# Changing an antibody Fv against a bacterial glycosyl transferase domain

The target is a bacterial glycosyl transferase family 28 C-terminal domain-containing protein.

Target sequence: MILVAVGTTDFDALLQTMDELSTSLPEKMIMQIGRGQYTPKHCEYFRFAPSLSPYYERASLVVSHGGLGIVTEVLTRGRPLVAVEDPDQPDRHQREILSIWEQEGHLIWCKDLKTLPESIAQARLRHFRPYVPPECQIHEIVAEFLSSLR

Starting Fv, each chain numbered sequentially: VH: QVQLVQSGAEVKKPGASVKVSCKASGYTFTNYRISWVRQAPGQGIEWMGWISPLSGTANYAQKVQGRVTMTTDRSTSTAYMDLRSLRSDDTAVYYCAREEFIYTEGGLYITGIAVWGQGTTVTVSS VL: DVVMTQSPLSLPVTLGQPASISCRSSQSLEDVFGDNDLNWFQQRPGQSPRRLIYKASNRVSGVPDRFSGSGSGTDFTLKISRVEAEDVGFYYCMQNLEYPLTFGGGTKVEIK

Predicted structure:
């Protein structure tokens, strides 16, 4: 199945785009909509779970926002990932990190919702390079993740 | 009241084509996928594919891939299944069926196909 | 594809007695929500199928309470607590965990 995940935040534009796209995709889609106000009409959804691990384990593809917490969780489980930039909340630091990870072949970084169908099609054809965090980067990733939980 | 009303019975020769219609009423046509299934005499039920009226996208079962085209007409709330190059083993009752949802606390879940048309008998004989 | 196997193929029953139909799947039908994506259908002679049960054990509104579904994983059962004359026909299980949707081979219920 395709998992759409927004964590504990909202991204109604992503949710609406993916809900509509679900009607043209042969694979089942499940949406974790978090605090979003958009309620899916065409696919299964839930708001929160104690853990997203069961969903990652069954996902053939994850589509998420660019939050480094979700991105790191997905990449460490070796799942194909399309990360989507929120046009209303651009984040230069996030964009820089994710652009490098895209260049290294770990994920697809989708900067425009209009091109999301193309990004998903590419994700189905591509073999992603496994993500192996460098030893010196682990402390920075953990520190950044912990500070974002505040 | 949700209803699916299908076109009448058809008799065809091998190599011909058949187009079955399925008119939907009682709900928003574009919100639900329509599946097509068939049942040969004395046989089980076989899923043929689905179509989304919203996107126009169809997904076909491997056994009928290349011989079937599913379409919709939003203006009449009608789904169509066109099966070509008919063979004697295509003799069956053809059904359209709609997906069904349930709403639970904080979620929406798809439960399978629920509402069925009355069926269209297609007979292929030489 | 998920293979669905029903037994028995034919089930002669006495009016007022219980009946039980078995369905097995080639893989677990448990979805990520913990529900089992199995349906039961009744097809009376000359009619289209009618759904009785969804998600293994949930009775569709308007279906008599003598029908019940149970089971999980790969093994499922439809029970009729007391068979009535109107219960004659074919019964099918169907999985909706993944496409293609697949059906069991059917069970013919008939009165002795």
């Amino acid at each position: 199945m395709i998992l759409v995940a927004v964590g504990t935040t909202d991204f109604d534009a992503l949710l609406q785009t993916m809900d509509e796209l679900s009607t043209s995709l042969p694979e089942k889609m499940i949406m974790q909509i978090g605090r979003g106000q958009y309620t899916p009409k065409h696919c299964e959804y839930f708001r929160f779970a104690p853990s997203l691990s069961p969903y990652y384990e069954r996902a053939s593809l994850v589509v998420s926002h660019g939050g480094l917490g979700i991105v790191t969780e997905v990449l460490t489980r070796g799942r194909p990932l399309v990360a989507v930039e929120d046009p209303d909340q651009p984040d230069r630091h996030q964009r820089e990190i994710l652009s490098i990870w895209e260049q290294e072949g770990h994920l697809i970084w989708c900067k425009d919702l209009k091109t999301l169908p193309e990004s998903i099609a590419q994700a189905r054809l591509r073999h992603f390079r496994p993500y192996v965090p460098p030893e010196c980067q682990i402390h920075e990733i953990v520190a950044e993740f912990l500070s974002s939980l505040r | 009241q949700v209803q699916l009303v299908q076109s009448g019975a058809e008799v065809k020769k091998p190599g011909a084509s058949v187009k079955v219609s399925c008119k939907a009423s009682g709900y928003t046509f574009t919100n639900y996928r329509i599946s097509w299934v068939r049942q040969a005499p004395g046989q089980g039920i076989e899923w043929m594919g689905w179509i989304s009226p919203l996107s126009g996208t169809a997904n076909y079962a491997q056994k009928v891939q290349g011989r079937v085209t599913m379409t919709t007409d939003r203006s009449t709330s009608t789904a169509y299944m066109d099966l070509r190059s008919l063979r004697s083993d295509d003799t069956a009752v053809y059904y359209c069926a709609r997906e069904e949802f349930i709403y639970t606390e904080g979620g929406l879940y798809i439960t399978g196909i629920a509402v069925w048309g009355q069926g269209t008998t297609v007979t292929v004989s030489s | 594809d998920v293979v669905m196997t029903q037994s028995p193929l034919s089930l002669p029953v006495t009016l007022g007695q219980p009946a039980s139909i078995s369905c097995r799947s080639s893989q677990s039908l448990e979805d990520v929500f913990g529900d089992n994506d199995l349906n039961w259908f009744q097809q009376r002679p000359g009619q289209s199928p009618r759904r009785l049960i969804y998600k293994a054990s949930n009775r569709v509104s308007g279906v008599p309470d003598r029908f019940s579904g149970s089971g999980s994983g790969t093994d499922f059962t439809l029970k009729i607590s007391r068979v009535e004359a109107e219960d004659v026909g074919f019964y099918y299980c169907m999985q909706n965990l993944e496409y293609p949707l697949t059906f069991g081979g059917g069970t013919k219920v008939e009165i002795k």

All structures and binding effects described here came from computation, not measurement.

Trial 1. The first change was heavy Y103->E, at a CDR-H3 position with no steady target contact. For this variant, predicted affinity improved greatly over the starting design, and it became the reference. E103 only grazed target Y45, while heavy S55 gained a hydrogen bond to target T23 and light D31 came near the like-charged target E44. Replacing an idle aromatic ring with a soluble side chain may have helped the loop settle, but the contacts hardly explained so large a gain.

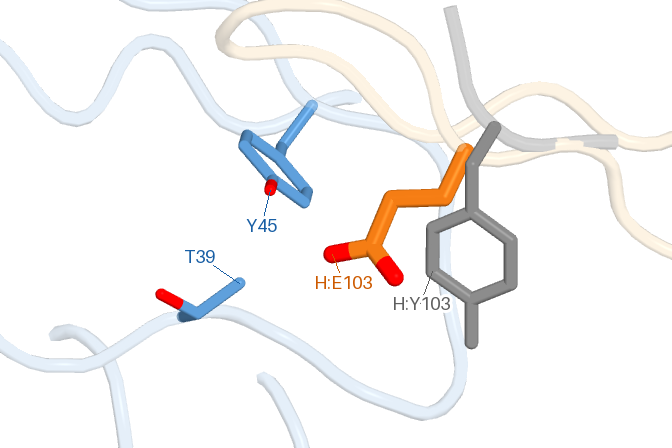
Heavy Y103->E near target T39 and Y45, with the old side chain gray, the new one orange and target residues blue. Each close-up shows one of several predicted models, with close polar atoms joined by dashes; a bond that most other predictions lack is treated as absent in the text.

Trial 2. Light L97->Y altered a CDR-L3 residue whose backbone hydrogen-bonded to target K28. The variant's predicted binding roughly paralleled that of the reference, which was retained. Y97 kept the backbone bond and both packed against and hydrogen-bonded to target R58. Bonds to an exposed arginine compete with water, which may be why the extra contact added little.

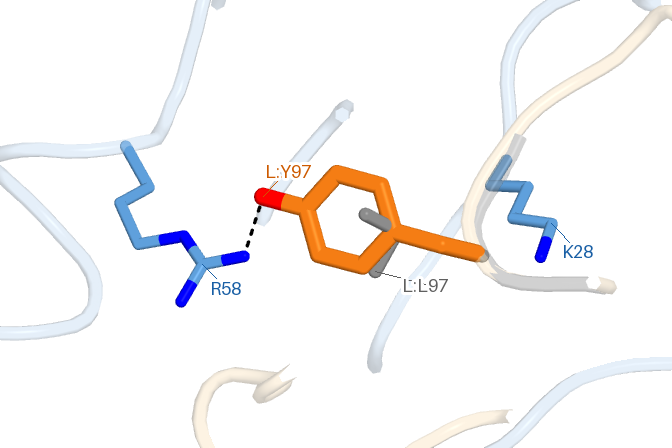
Light L97->Y with target K28 and R58.

Trial 3. In heavy N31->S/L108->V, N31 of CDR-H1 had brushed target K41 and H42, while L108 of CDR-H3 had packed against K41 and Y45 and formed a backbone-to-backbone hydrogen bond with Y45. Together, the changes sharply reduced predicted binding and were dropped. S31 brushed only H42, and V108 kept only the Y45 packing. Losing the backbone bond to this target strand was a plausible cause, although neither change was tested alone.

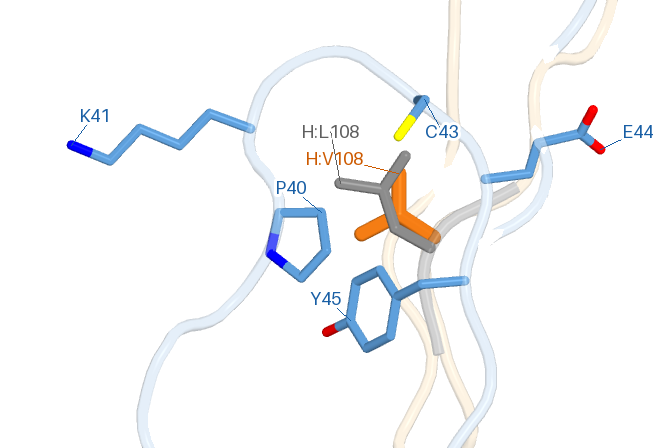
Heavy L108->V with target P40, K41, C43, E44 and Y45.

Trial 4. Heavy G107->I put a branched side chain on a CDR-H3 glycine that had lightly touched target Y45. Computed affinity declined steeply, so the reference stood. Yet contacts were added: I107 packed against target F46, heavy E103 hydrogen-bonded to Y45, and heavy I110 reached C43. Glycine allows backbone angles that other residues resist, and the loop may have needed that freedom.

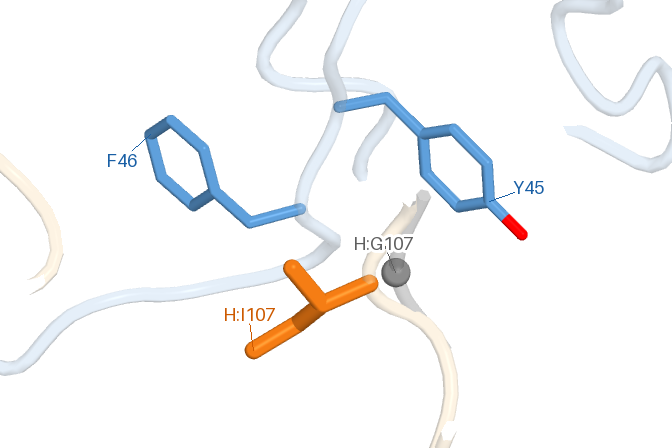
Heavy G107->I with target Y45 and F46.

Trial 5. Heavy G107->F/I110->V changed the same glycine along with I110, a CDR-H3 residue that packed against target E44 and hydrogen-bonded to it through its own backbone. This variant was predicted to underperform the reference by a wide margin and was set aside. V110 preserved both contacts, F107 lay against target F46, and heavy E103 again bonded to Y45. Given the previous trial, bulk at 107 was the likelier culprit, though valine may have contributed.

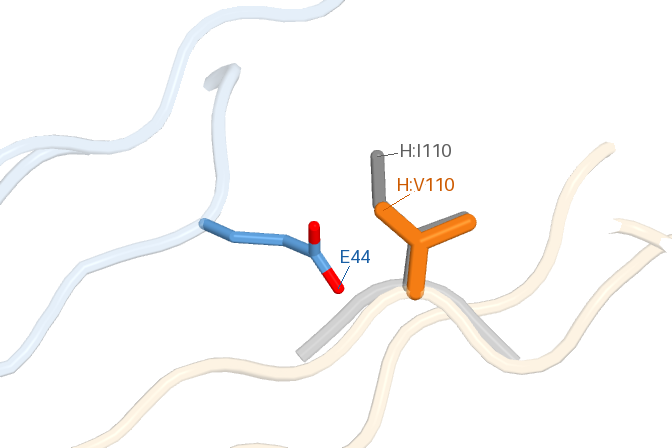
Heavy I110->V with target E44.

Trial 6. Heavy I110->P changed that E44-contacting residue alone. In this binder, proline severely reduced modelled binding and was not kept. The complex could not be modelled with confidence, so no new contacts could be assigned. Proline lacks a backbone NH and restricts the chain, either of which could have disrupted the bond to target E44.

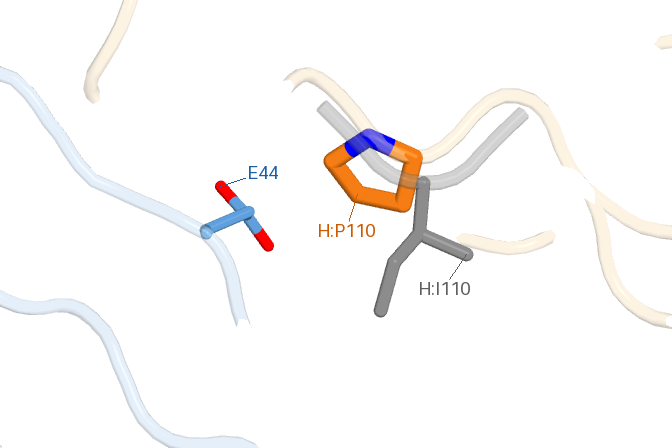
Heavy I110->P with target E44.

Trial 7. Heavy T57->H/L108->F combined a CDR-H2 residue resting against target S24 with the leucine that contacted K41 and Y45. Predicted affinity fell far below the reference, and both changes were discarded. H57 added a hydrogen bond to the S24 backbone. F108 kept its Y45 contacts but traded K41 for C43, while light F33 lost target Y55. The larger rings may have shifted the fit; as in trial 3, K41 packing disappeared, but a second change clouded the blame.

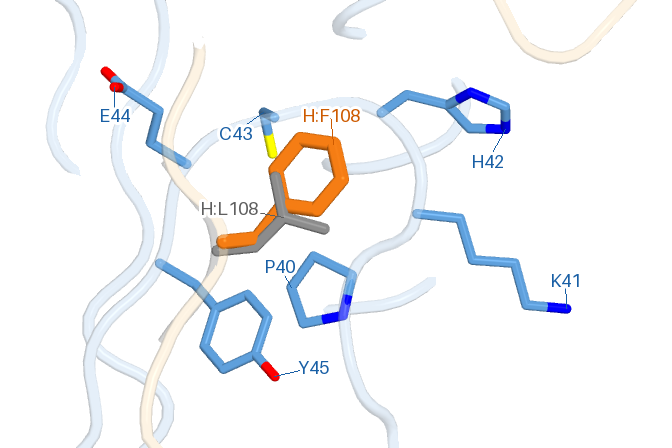
Heavy L108->F with target P40 through Y45.

Trial 8. Heavy S52->K/light Y99->W enlarged a CDR-H2 serine packed against target T23 and a CDR-L3 tyrosine packed against target K28. The variant was expected to bind far more weakly than the reference, which stayed in place. No reliable bound arrangement emerged. Either side chain might have crowded a close contact.

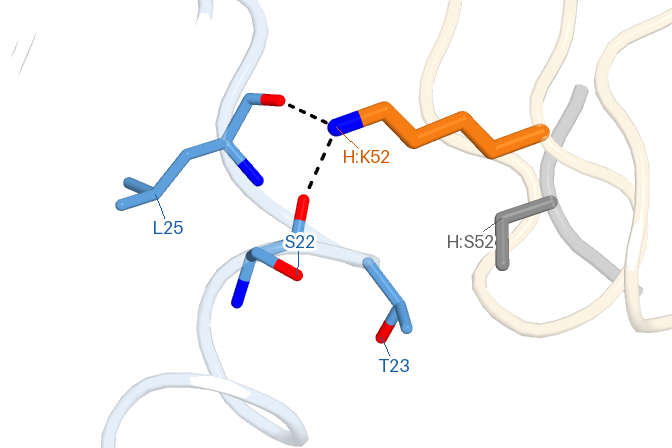
Heavy S52->K with target S22, T23 and L25.

Trial 9. Light N96->E introduced a negative charge at a CDR-L3 residue whose backbone hydrogen-bonded to target K28. The change cut predicted binding heavily and was abandoned. E96 kept the backbone bond but formed no salt bridge with the lysine. The contacts did not explain the loss; asparagine may have supported the loop's shape.

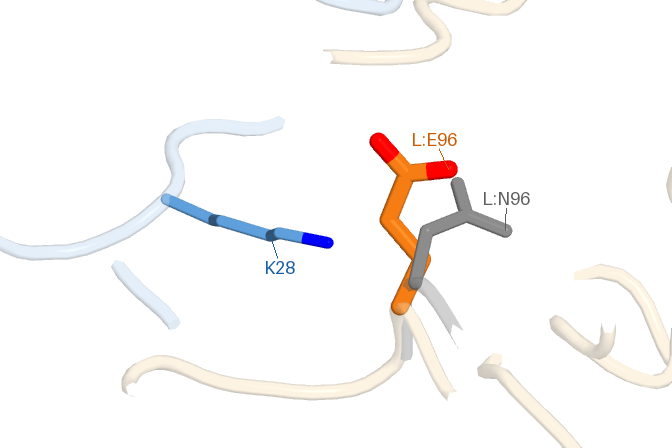
Light N96->E with target K28.

Trial 10. Heavy N31->E/light F33->G changed the asparagine beside target K41 and H42, and removed a CDR-L1 ring packed against target I30, E44, F46 and Y55. Computed affinity held about steady, and the reference was unchanged. E31 remained peripheral, G33 merely skimmed Y55, and heavy S55 lost one bond to T23. Meanwhile, heavy I110 reached target C43 and light V32 reached target M1. These contacts, or glutamate near a lysine, may have offset the missing ring.

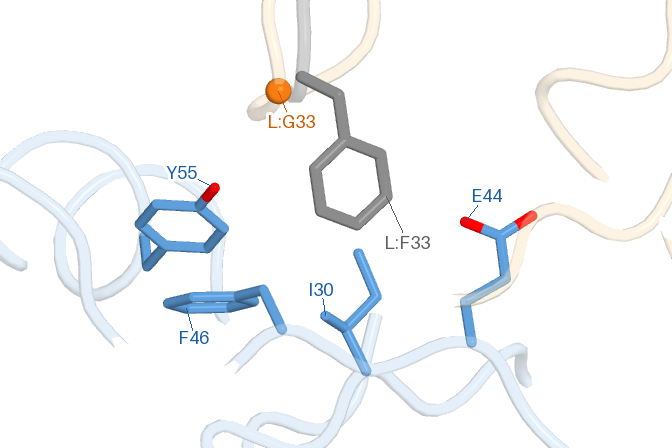
Light F33->G with target I30, E44, F46 and Y55.

Trial 11. Heavy T30->I replaced a CDR-H1 residue in glancing contact with target H42. Predicted binding underperformed the reference, so threonine stayed. I30 made the same faint contact, leaving no clear explanation. It may have exposed a hydrophobic group with nothing to bury it against.

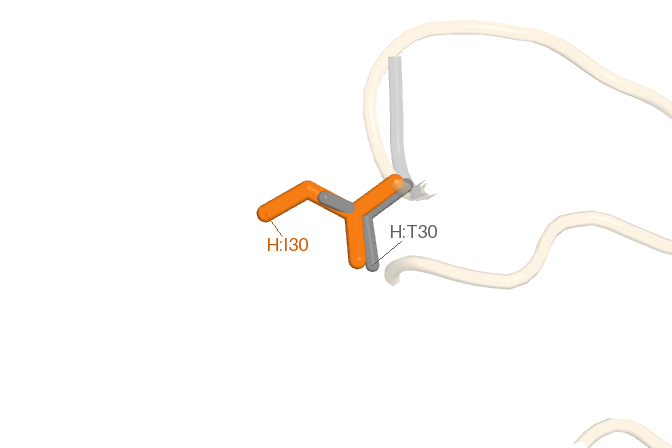
Close-up of heavy T30->I, with no target residue near enough to draw.

Trial 12. Light F33->I returned to the ring contacting target I30, E44, F46 and Y55, this time alone. The change reduced predicted binding and was not carried forward. Light I33 retained only Y55. Lost packing could not be the whole story, since glycine lost more in trial 10; that variant may have compensated through flexibility or its accompanying change.

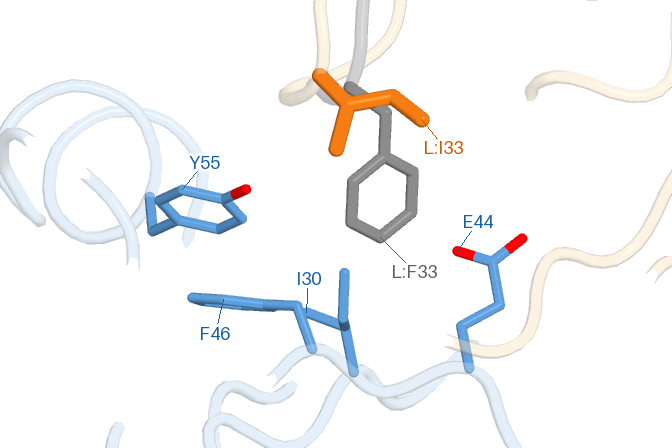
Light F33->I with target I30, E44, F46 and Y55.

Trial 13. In heavy S55->T/light L97->A, the CDR-H2 serine had packed against target T23 and hydrogen-bonded to its backbone and side chain, while the leucine's backbone had bonded to K28. Modelled affinity declined, and the reference remained. T55 kept just one bond, and A97 scarcely reached K28. Heavy T57 gained a bond to the T23 backbone and light D37 a salt bridge with K28, apparently too little to compensate.

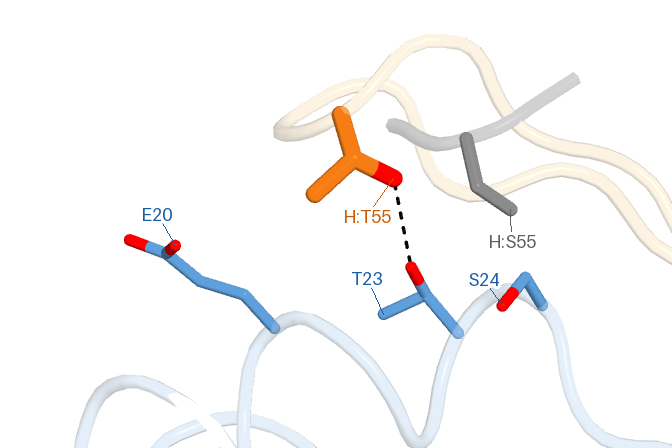
Heavy S55->T with target E20, T23 and S24.

Trial 14. Heavy L54->F/I110->R changed a CDR-H2 leucine packed against target H42 and the isoleucine at E44. The variant was predicted to outperform the reference and replaced it. F54 spread across target E20, T23 and H42. R110 kept both E44 contacts and added a hydrogen bond to the H42 backbone. Heavy F101 reached target C43, and light D31 no longer crowded E44 with like charge. Broader packing and a positive charge near an acidic residue probably helped, but their shares could not be separated.

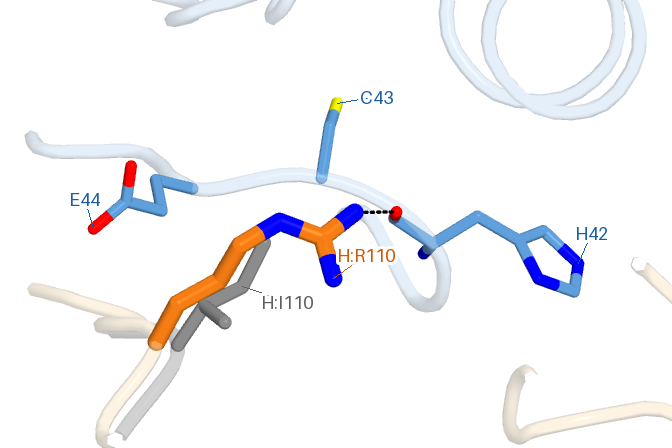
Heavy I110->R with target H42, C43 and E44.

The best design carried heavy L54->F/Y103->E/I110->R. Its interface was modelled confidently, and its predicted binding was far better than that of the starting Fv.

Final sequence: VH: QVQLVQSGAEVKKPGASVKVSCKASGYTFTNYRISWVRQAPGQGIEWMGWISPFSGTANYAQKVQGRVTMTTDRSTSTAYMDLRSLRSDDTAVYYCAREEFIETEGGLYRTGIAVWGQGTTVTVSS VL: DVVMTQSPLSLPVTLGQPASISCRSSQSLEDVFGDNDLNWFQQRPGQSPRRLIYKASNRVSGVPDRFSGSGSGTDFTLKISRVEAEDVGFYYCMQNLEYPLTFGGGTKVEIK

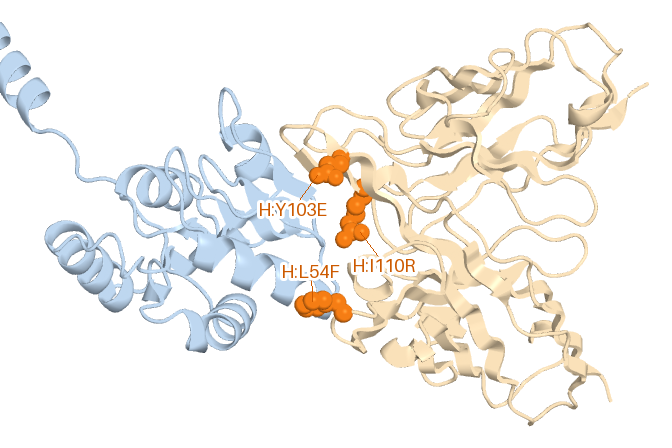
The final complex, with the target pale blue, the binder pale orange and the changed side chains as orange spheres.

For this target, the predictions favored backbone hydrogen bonds from heavy 108 and 110 to the strand residues Y45 and E44, with leucine at 108, flexible glycine at 107 and glutamate over tyrosine at 103. They favored a long, positive arginine at heavy 110 together with an aromatic ring at 54, both reaching target H42. Along the target helix at S22 to S24, the best design used heavy R33 and the small, polar S52, S55 and T57. On the light chain, it held target K28 through N96, the backbone of 97 and Y99, and covered the patch around F46 and Y55 with F33, although that ring was not always essential.

The predictions disfavored bulk at heavy 107, proline at heavy 110, isoleucine at heavy 30 or light 33, and glutamate at light 96. Replacing heavy S52, S55, T57 or L108, or light Y99, also fared poorly, though only in paired changes. Added contacts alone did not reliably signal better predicted binding.